Side-chain swaps in a minibinder against UPF0102 protein H0V19_06095

The target is UPF0102 protein H0V19_06095 from Actinomycetota.

Target sequence: MTSTTNRLGRAGEELAARHLERAGYTIVARNWRVTLEGLRGELDIVARDGDALVFCEVKTRRGATLGDEPLAAVTGSKQRQLRRLVGLYLAREGAGAAEVRFDVVGVSWPAGGGAADLVHLRGAF

Starting binder sequence: MEELRRRLEGMSVEDQIRELIRMIYELLRILKEVDPKEYEFMKDIVEFFIKVLRESDESPEEILDRLYNFLDLVDRMVRRSIRRRARRQ

Predicted starting complex, target first:
């Protein structure tokens, strides 16, 4: 179970990164992780979209029906954690930006096989 | 920002840092008035950015550069929120 879950997550993240590149983003970092007292977590993809610095969360599902429901729901607790990680990222990496924003990419693998479906929500939260 | 750097240049580094932090929080106050959703988005980012910088081992010059960049970011977000509000006519 854990091995299969890891493969789906890695495959989904790779598809998200390729999608962002095709959409004109430049990938800056992937799986940026921190463990500090009071804050631990990971930013899945950090990218630039022009002068914006974009933090993209990737959500992967299997066997789900296409397209009808947002894969993008991120809990209020998780949103707060992610905002704190962004503060840390900006302090440590020092990159200038005209805007910061969160995107969400949902990747869904159909049960019967075939190509994954991808939904990209810009400015999701 | 060059004008701001010139204004603060006569202060000690510690005073410059203190003043830049004060200005960031003033921008947050403005953001709360004009765009409460964006304020809620930014306030946790600001809190942790400042916390990490205060604990940083980097040189004072690097810390100042990070603060100027961050102030510019917050200022641009505030200005963008003001423009959005004006466009709603």
């Amino acid at each position: 179970m854990t091995s299969t879950t890891n493969r789906l997550g890695r495959a989904g993240e790779e598809l998200a990164a390729r999608h962002l590149e095709r959409a004109g983003y430049t990938i800056v970092a992937r799986n940026w992780r921190v463990t500090l007292e009071g804050l631990r977590g990971e930013l899945d993809i950090v990218a630039r979209d022009g002068d914006a610095l974009v933090f993209c969360e990737v959500k992967t599902r299997r066997g789900a029906t296409l397209g009808d429901e947002p894969l993008a729901a991120v809990t209020g607790s998780k949103q707060r954690q992610l905002r704190r990680l962004v503060g840390l990222y900006l302090a440590r990496e020092g990159a200038g930006a005209a805007e910061v924003r969160f995107d969400v990419v949902g990747v869904s693998w159909p049960a019967g096989g075939g190509a994954a479906d991808l939904v990209h929500l810009r400015g999701a939260f | 920002m060059e004008e701001l750097r010139r204004r603060l240049e006569g202060m000690s580094v510690e005073d410059q840092i203190r003043e830049l932090i004060r200005m960031i929080y003033e921008l947050l106050r403005i953001l709360k008035e004009v765009d409460p959703k964006e304020y809620e988005f930014m306030k946790d980012i600001v809190e942790f950015f400042i916390k990490v910088l205060r604990e940083s081992d980097e040189s004072p010059e690097e810390i100042l550069d990070r603060l100027y960049n961050f102030l510019d970011l917050v200022d641009r977000m505030v200005r963008r929120s003001i423009r959005r509000r004006a466009r709603r006519q």

All structures and binding outcomes here are computed predictions, not experimental measurements.

In round 1, changing the binder's leucine 73 to phenylalanine sharply decreases predicted affinity. In the parent, the best design so far and here the starting one, Leu73 lies on helix 4 against target Ala98, Glu99 and Val100. The variant has no reliable pose, but a rigid ring may fit poorly where this target loop becomes a strand.

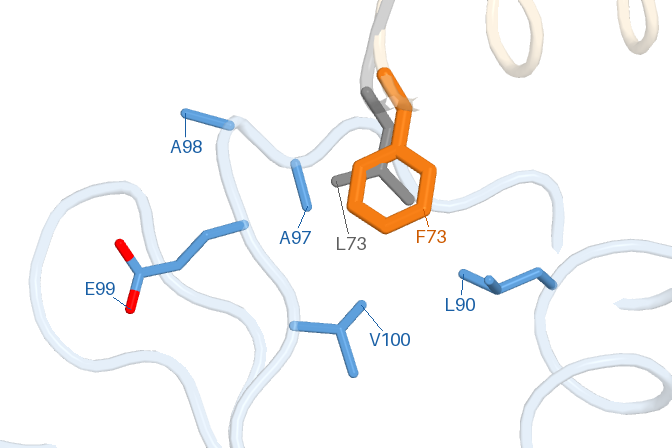
Leucine 73 to phenylalanine near target Ala98, Glu99 and Val100, with the old side chain gray, the new one orange and target residues blue. These views use one predicted model apiece and draw its polar contacts as dashes; the text follows the consensus of the predictions, so the two can differ.

In round 2, swapping phenylalanine 49 to lysine and leucine 53 to glutamine is likely a major setback. From helix 3, the parent's Phe49 covers Gly87, Leu90 and Ala91 of a target helix, and Leu53 also meets Ala91. The variant cannot be placed with confidence. Polar groups probably suit this nonpolar patch badly, though neither swap is tested alone.

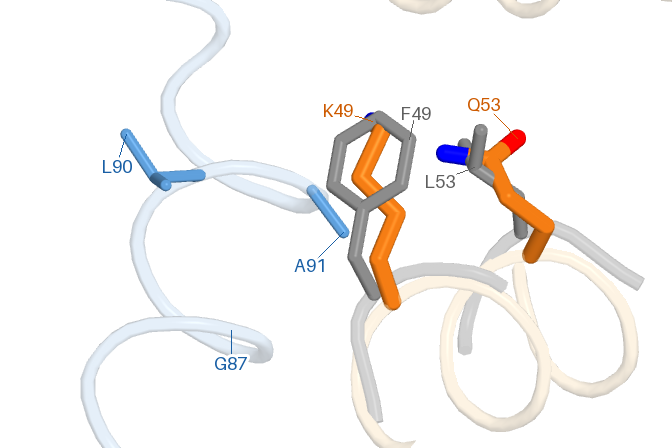
Phenylalanine 49 to lysine and leucine 53 to glutamine, overlaid on the parent's pose near target Gly87, Leu90 and Ala91.

With round 3's glutamate 40 to alanine and phenylalanine 41 to tyrosine, the binder is predicted to underperform the parent. On helix 3, Glu40 only grazes target Arg83, and Ala40 makes no lasting contact. Phe41 rests on target Val100, Phe102 and Phe125, whereas Tyr41 trades Phe125 for Arg83. Binder Asp44 also gains packing against Arg83, while Leu53 leaves target Ala91. A hydroxyl may be unwelcome in the hydrophobic cluster, but either swap could be responsible.

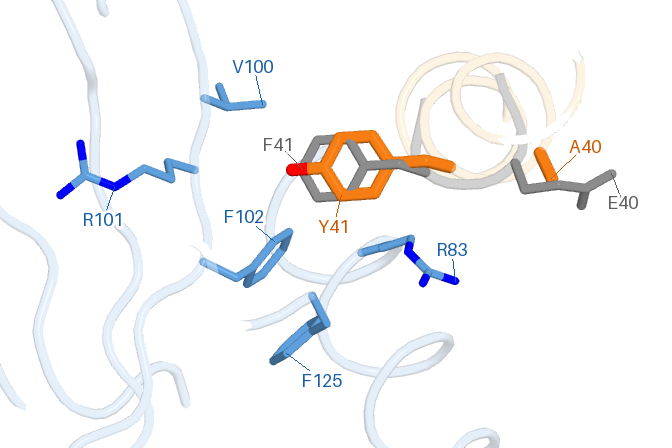
Glutamate 40 to alanine and phenylalanine 41 to tyrosine near target Arg83, Val100, Phe102 and Phe125.

What round 4's aspartate 44 to glycine produces is weaker predicted binding. The salt bridge from helix 3 to target Arg83 gives way to faint contact with Arg83 and Arg84. Both the lost charge pair and glycine's tendency to loosen helices may contribute.

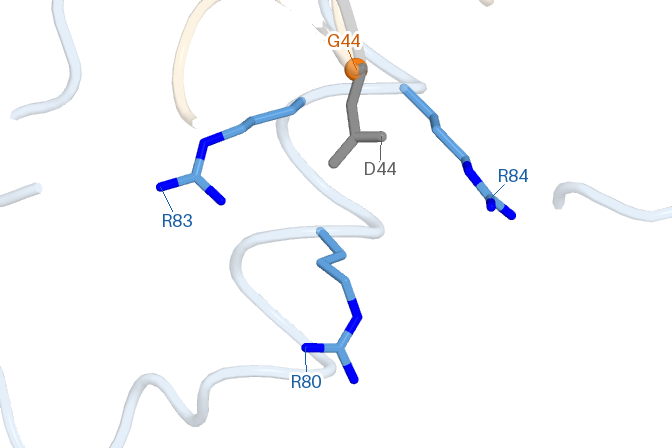
Aspartate 44 to glycine near target Arg80, Arg83 and Arg84.

In round 5, leucine 73 to glutamine is expected to lower affinity greatly. No dependable pose remains to compare with leucine's packing on target Ala98 through Val100. Glutamine is near leucine in size but polar, so together with round 1 this suggests that the site needs both an aliphatic surface and a suitable shape.

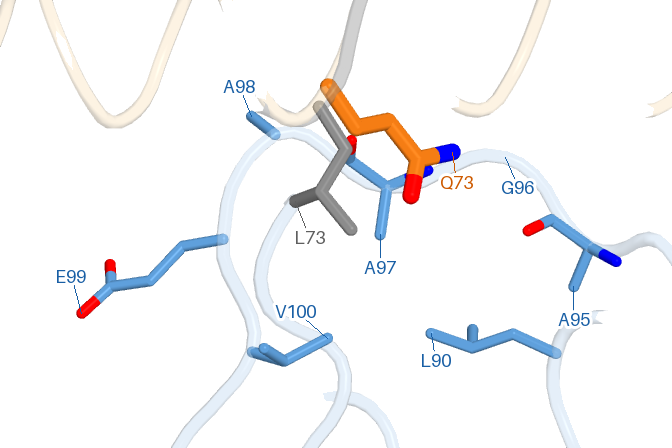
Leucine 73 to glutamine, overlaid on the parent's pose near target Ala98, Glu99 and Val100.

In round 6, changing the binder's aspartate 35 to asparagine decreases predicted affinity. This loop position has no persistent target contact with either side chain. Elsewhere, binder Asp44 gains packing on target Arg83, and binder Phe48 on target Leu88. The contacts do not explain the decline.

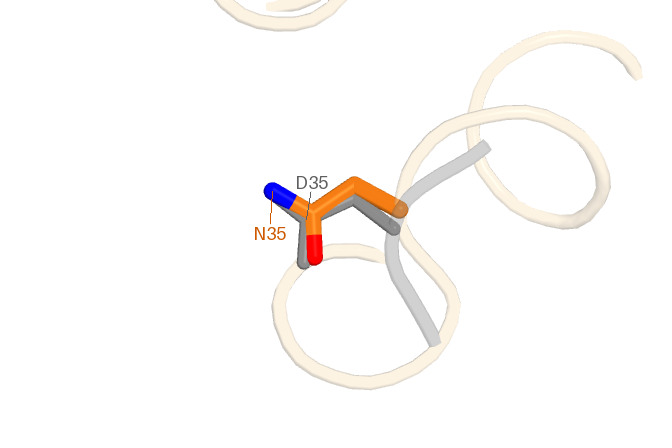
Aspartate 35 to asparagine, with no target residue near enough to draw.

In round 7, swapping the binder's arginine 66 to phenylalanine and arginine 80 to lysine is likely a severe setback. On helix 4, Arg66 hydrogen-bonds to the backbone of target Ala91 and Arg92 and touches Gly94. Binder Arg80 bonds to the backbone of target Ala98 and lies against Glu99. The variant's pose is uncertain. Phenylalanine cannot donate side-chain hydrogen bonds and lysine has less reach than arginine, so either could matter.

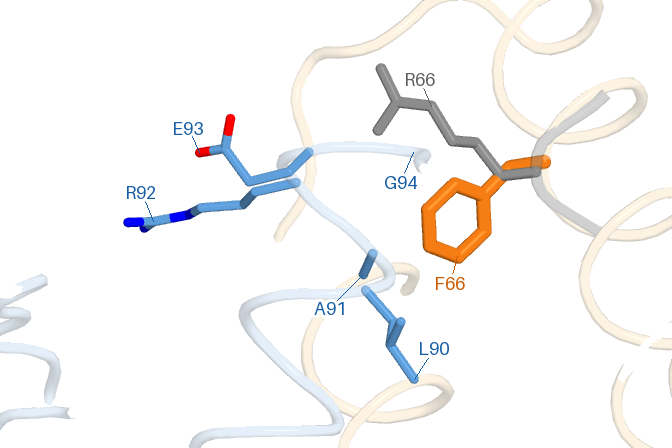
Arginine 66 to phenylalanine, overlaid on the parent's pose near target Ala91, Arg92 and Gly94.

With round 8's arginine 66 to lysine and arginine 76 to lysine, the binder is predicted to outperform the parent. Lys66 keeps the bonds to the backbone of target Ala91 and Arg92 and the contact with Gly94, and adds packing on Ala91. A positive donor plausibly suits the exposed carbonyls where this target helix ends. Further along helix 4, Lys76 rests on target Ala98 as arginine did, and binder Met77 newly meets target Glu99. The swaps share the credit, and both pass into the new parent.

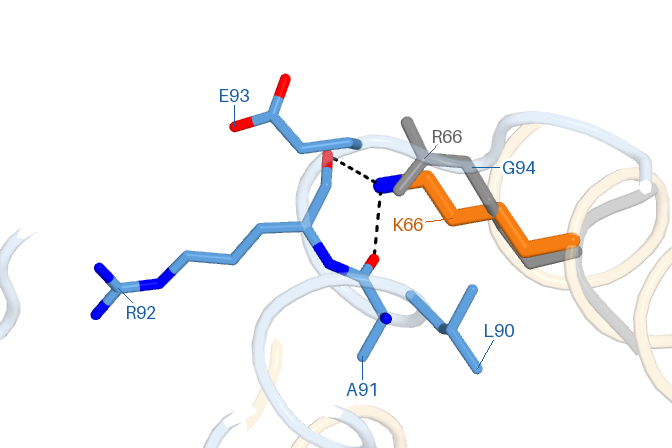
Arginine 66 to lysine near target Ala91, Arg92 and Gly94.

What round 9's valine 52 to alanine produces is tighter predicted binding. Val52 on helix 3 presses against target Leu88 and Ala91, which Ala52 only brushes. Reduced contact does not itself explain a gain, but alanine favors helices and may let the neighboring side chains settle better. This variant becomes the parent.

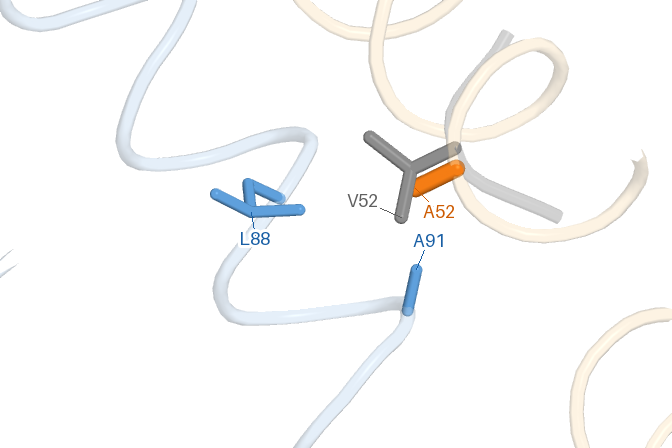
Valine 52 to alanine near target Leu88 and Ala91.

In round 10, phenylalanine 41 to tryptophan with leucine 53 to phenylalanine is expected to lower affinity substantially. The parent's Phe41 now touches target Arg83 as well as Val100, Phe102 and Phe125. Trp41 adds a backbone hydrogen bond with Arg83 but loses Phe125. Phe53 still meets target Ala91, while binder Leu73 loses target Ala98. The added bulk at either site may disturb the fit.

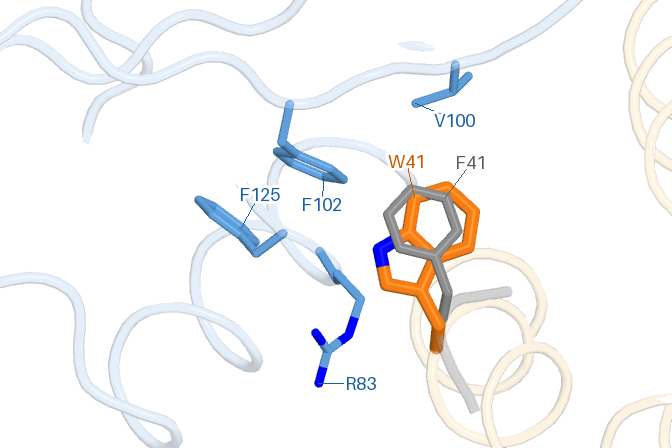
Phenylalanine 41 to tryptophan near target Arg83, Val100, Phe102 and Phe125.

In round 11, changing the binder's isoleucine 45 to valine decreases predicted affinity. Both side chains reach from helix 3 to target Arg83 and Val86. However, binder Phe41 loses target Phe125, and Lys66 loses its bond to the backbone of target Arg92. Isoleucine's extra carbon may help seat the wider interface.

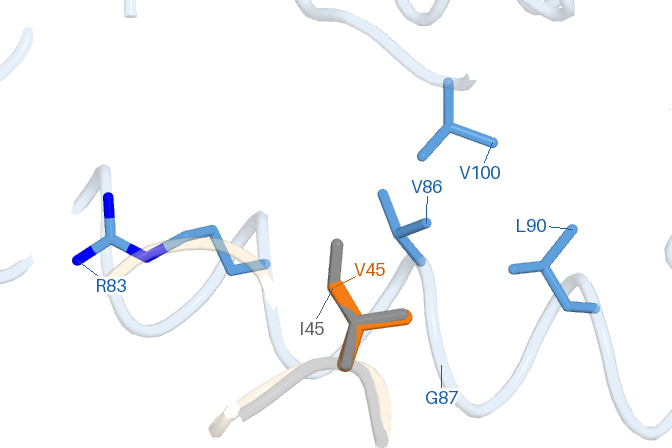
Isoleucine 45 to valine near target Arg83 and Val86.

In round 12, swapping phenylalanine 41 to isoleucine and aspartate 44 to tryptophan is likely a large setback. The pair removes the ring from the target's Val100, Phe102 and Phe125 cluster. It also adds bulk beside target Arg80, Arg83 and Arg84, which Asp44 only skims in this parent. With no trustworthy pose, lost packing cannot be distinguished from crowding.

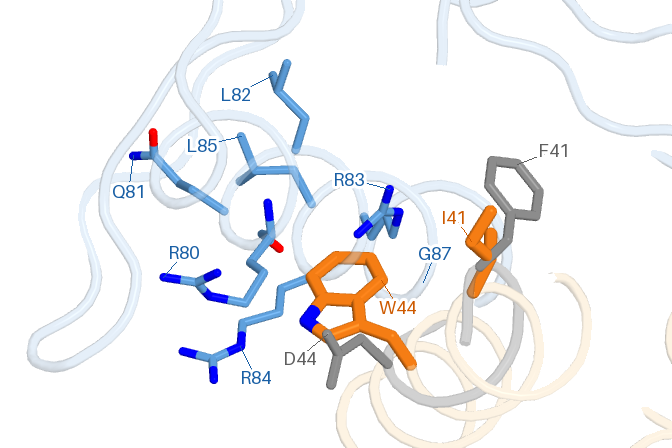
Phenylalanine 41 to isoleucine and aspartate 44 to tryptophan, overlaid on the parent's pose near target Arg80, Arg83 and Arg84.

With round 13's lysine 43 to serine, the binder roughly matches the parent in predicted binding and is not carried forward. Neither side chain at this helix 3 position engages the target steadily. Binder Phe41 loses target Phe125 here too, so that loss alone need not be costly.

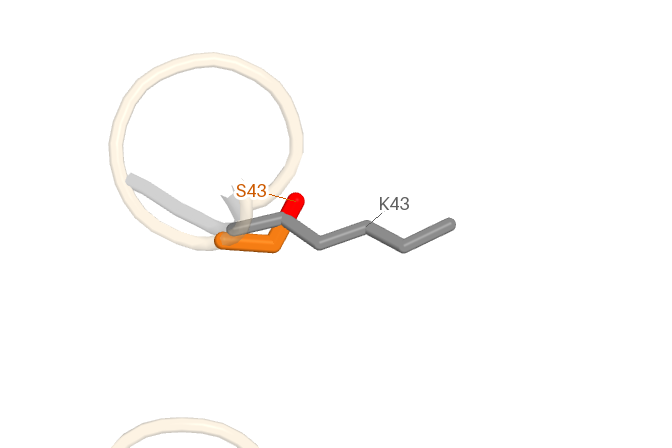
Lysine 43 to serine, with no target residue near enough to draw.

What round 14's phenylalanine 48 to methionine and lysine 66 to arginine produce is essentially unaltered predicted binding, and the parent stays. Phe48 on helix 3 lies against target Leu39 and Arg84, and flexible Met48 extends this to Gly87 and Leu88. Arg66 reproduces lysine's contacts. Both swaps appear tolerated, although opposing effects could cancel.

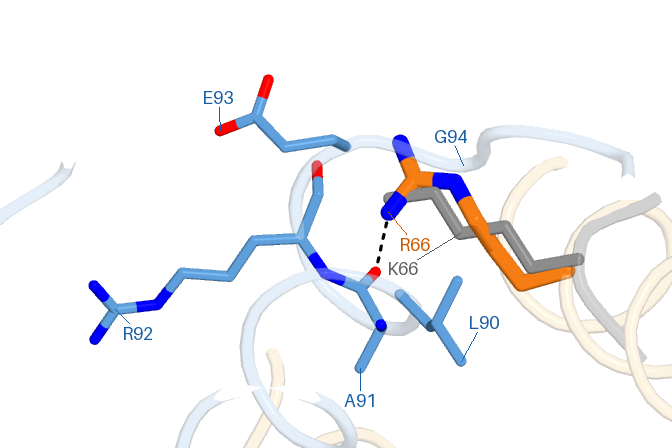
Lysine 66 to arginine near target Ala91, Arg92 and Gly94.

In round 15, phenylalanine 48 to glutamate is expected to lower affinity markedly. Glu48 leaves target Leu39 and Arg84 for a salt bridge with target Arg92, and binder Arg80 loses its bond to the backbone of target Ala98. The charge seems to favor a shifted pose, at a cost the salt bridge does not repay.

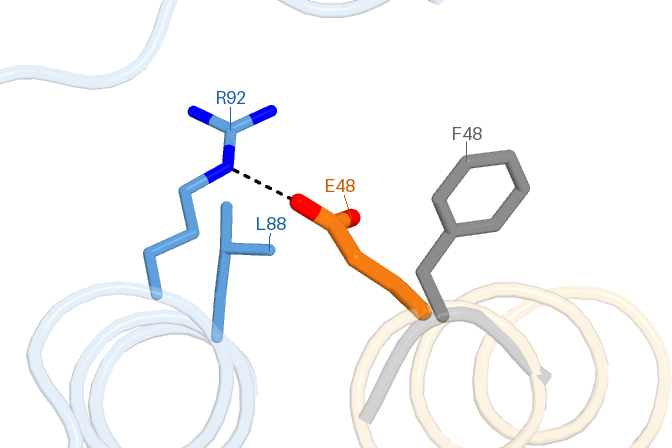
Phenylalanine 48 to glutamate near target Leu88 and Arg92, with the parent overlaid on the new pose.

In round 16, changing the binder's asparagine 69 to serine does not appreciably alter predicted affinity, and the parent is retained. This helix 4 position moves its contact from target Gly96 to Ala95, while binder Ala52 gains packing on target Leu88. The target loop apparently accepts either small polar side chain.

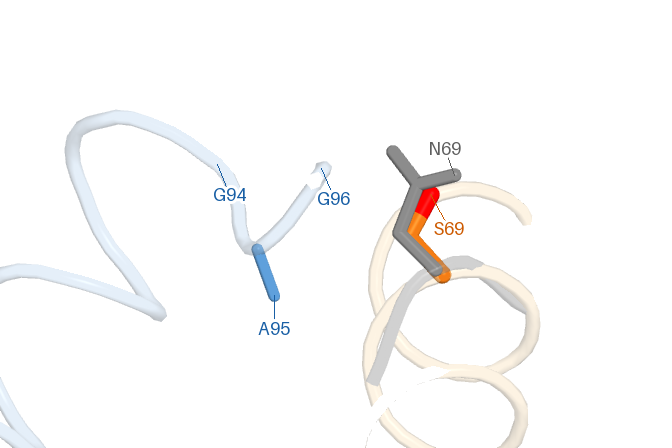
Asparagine 69 to serine near target Gly94, Ala95 and Gly96.

In round 17, swapping isoleucine 45 to glutamine and phenylalanine 48 to glutamate is likely a major setback. Polar groups replace the nonpolar ones that meet target Arg83, Val86, Leu39 and Arg84, and no convincing pose emerges. Glu48 is already very costly alone, so the glutamine's share is unknown.

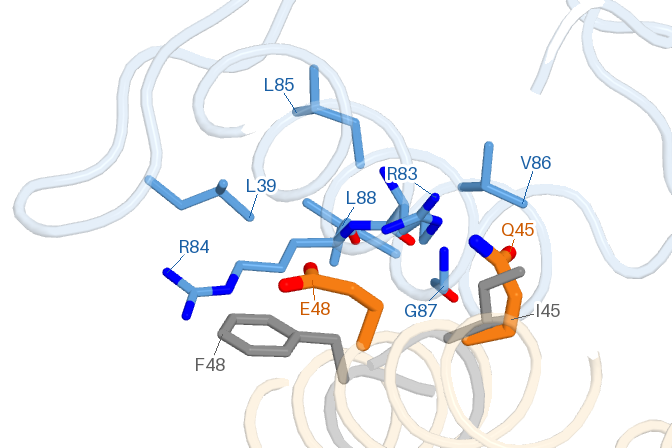
Isoleucine 45 to glutamine and phenylalanine 48 to glutamate, overlaid on the parent's pose near target Leu39, Arg83, Arg84 and Val86.

With round 18's phenylalanine 48 to alanine and glutamate 58 to leucine, the binder is predicted to perform about as well as the parent, which is kept. Ala48 retains target Arg84 and exchanges Leu39 for Gly87. Loop position 58 only grazes target Ala91 in either form. Binder Ala52 gains packing on target Leu88, and Lys66 a bond to the backbone of target Gly94. Nonpolar character may therefore matter more than size at position 48.

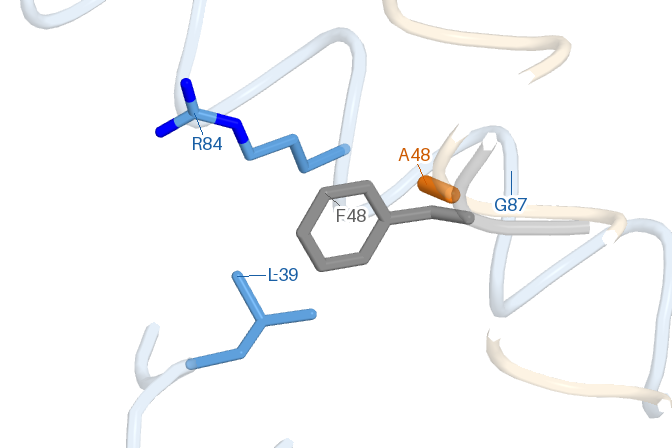
Phenylalanine 48 to alanine near target Leu39, Arg84 and Gly87.

The best design overall is that of round 9, which carries valine 52 to alanine, arginine 66 to lysine and arginine 76 to lysine. It is predicted to bind better than the start, with a confidently modelled interface.

Final binder sequence: MEELRRRLEGMSVEDQIRELIRMIYELLRILKEVDPKEYEFMKDIVEFFIKALRESDESPEEILDKLYNFLDLVDKMVRRSIRRRARRQ

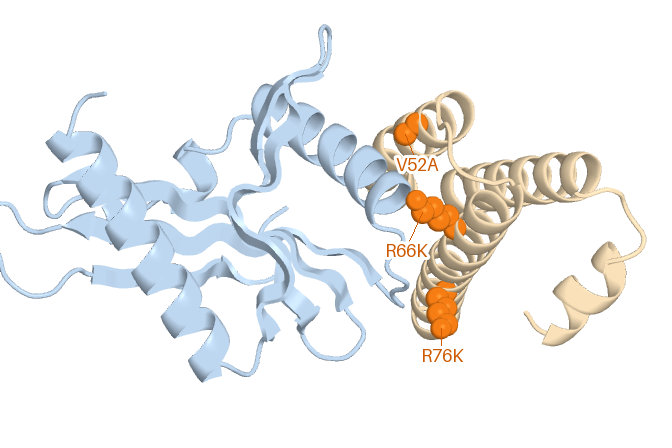
The final complex, with the target pale blue, the binder pale orange and side chains that differ from the start as orange spheres.

For this target, the predictions favor a mostly nonpolar face on binder helices 3 and 4. On helix 3, they favor Phe41 against target Val100, Phe102 and Phe125, and Ile45 against Arg83 and Val86. Binder Phe49 and Leu53 cover the target patch from Gly87 to Ala91, with a small residue at 52 and a nonpolar one of variable size at 48. On helix 4, Leu73 suits target Ala98 through Val100, flanked by the untested Phe70 and Met77 on target Leu90 and Val100. Lysine or arginine at binder position 66, and arginine at 80, supply hydrogen bonds to the target backbone.

The predictions disfavor glutamate at binder position 48, phenylalanine or glutamine at 73, valine at 45, glycine at 44 and asparagine at 35. On the weaker evidence of paired swaps, they also argue against replacing Phe41, making positions 49 and 53 polar, or removing the hydrogen-bond donor at 66.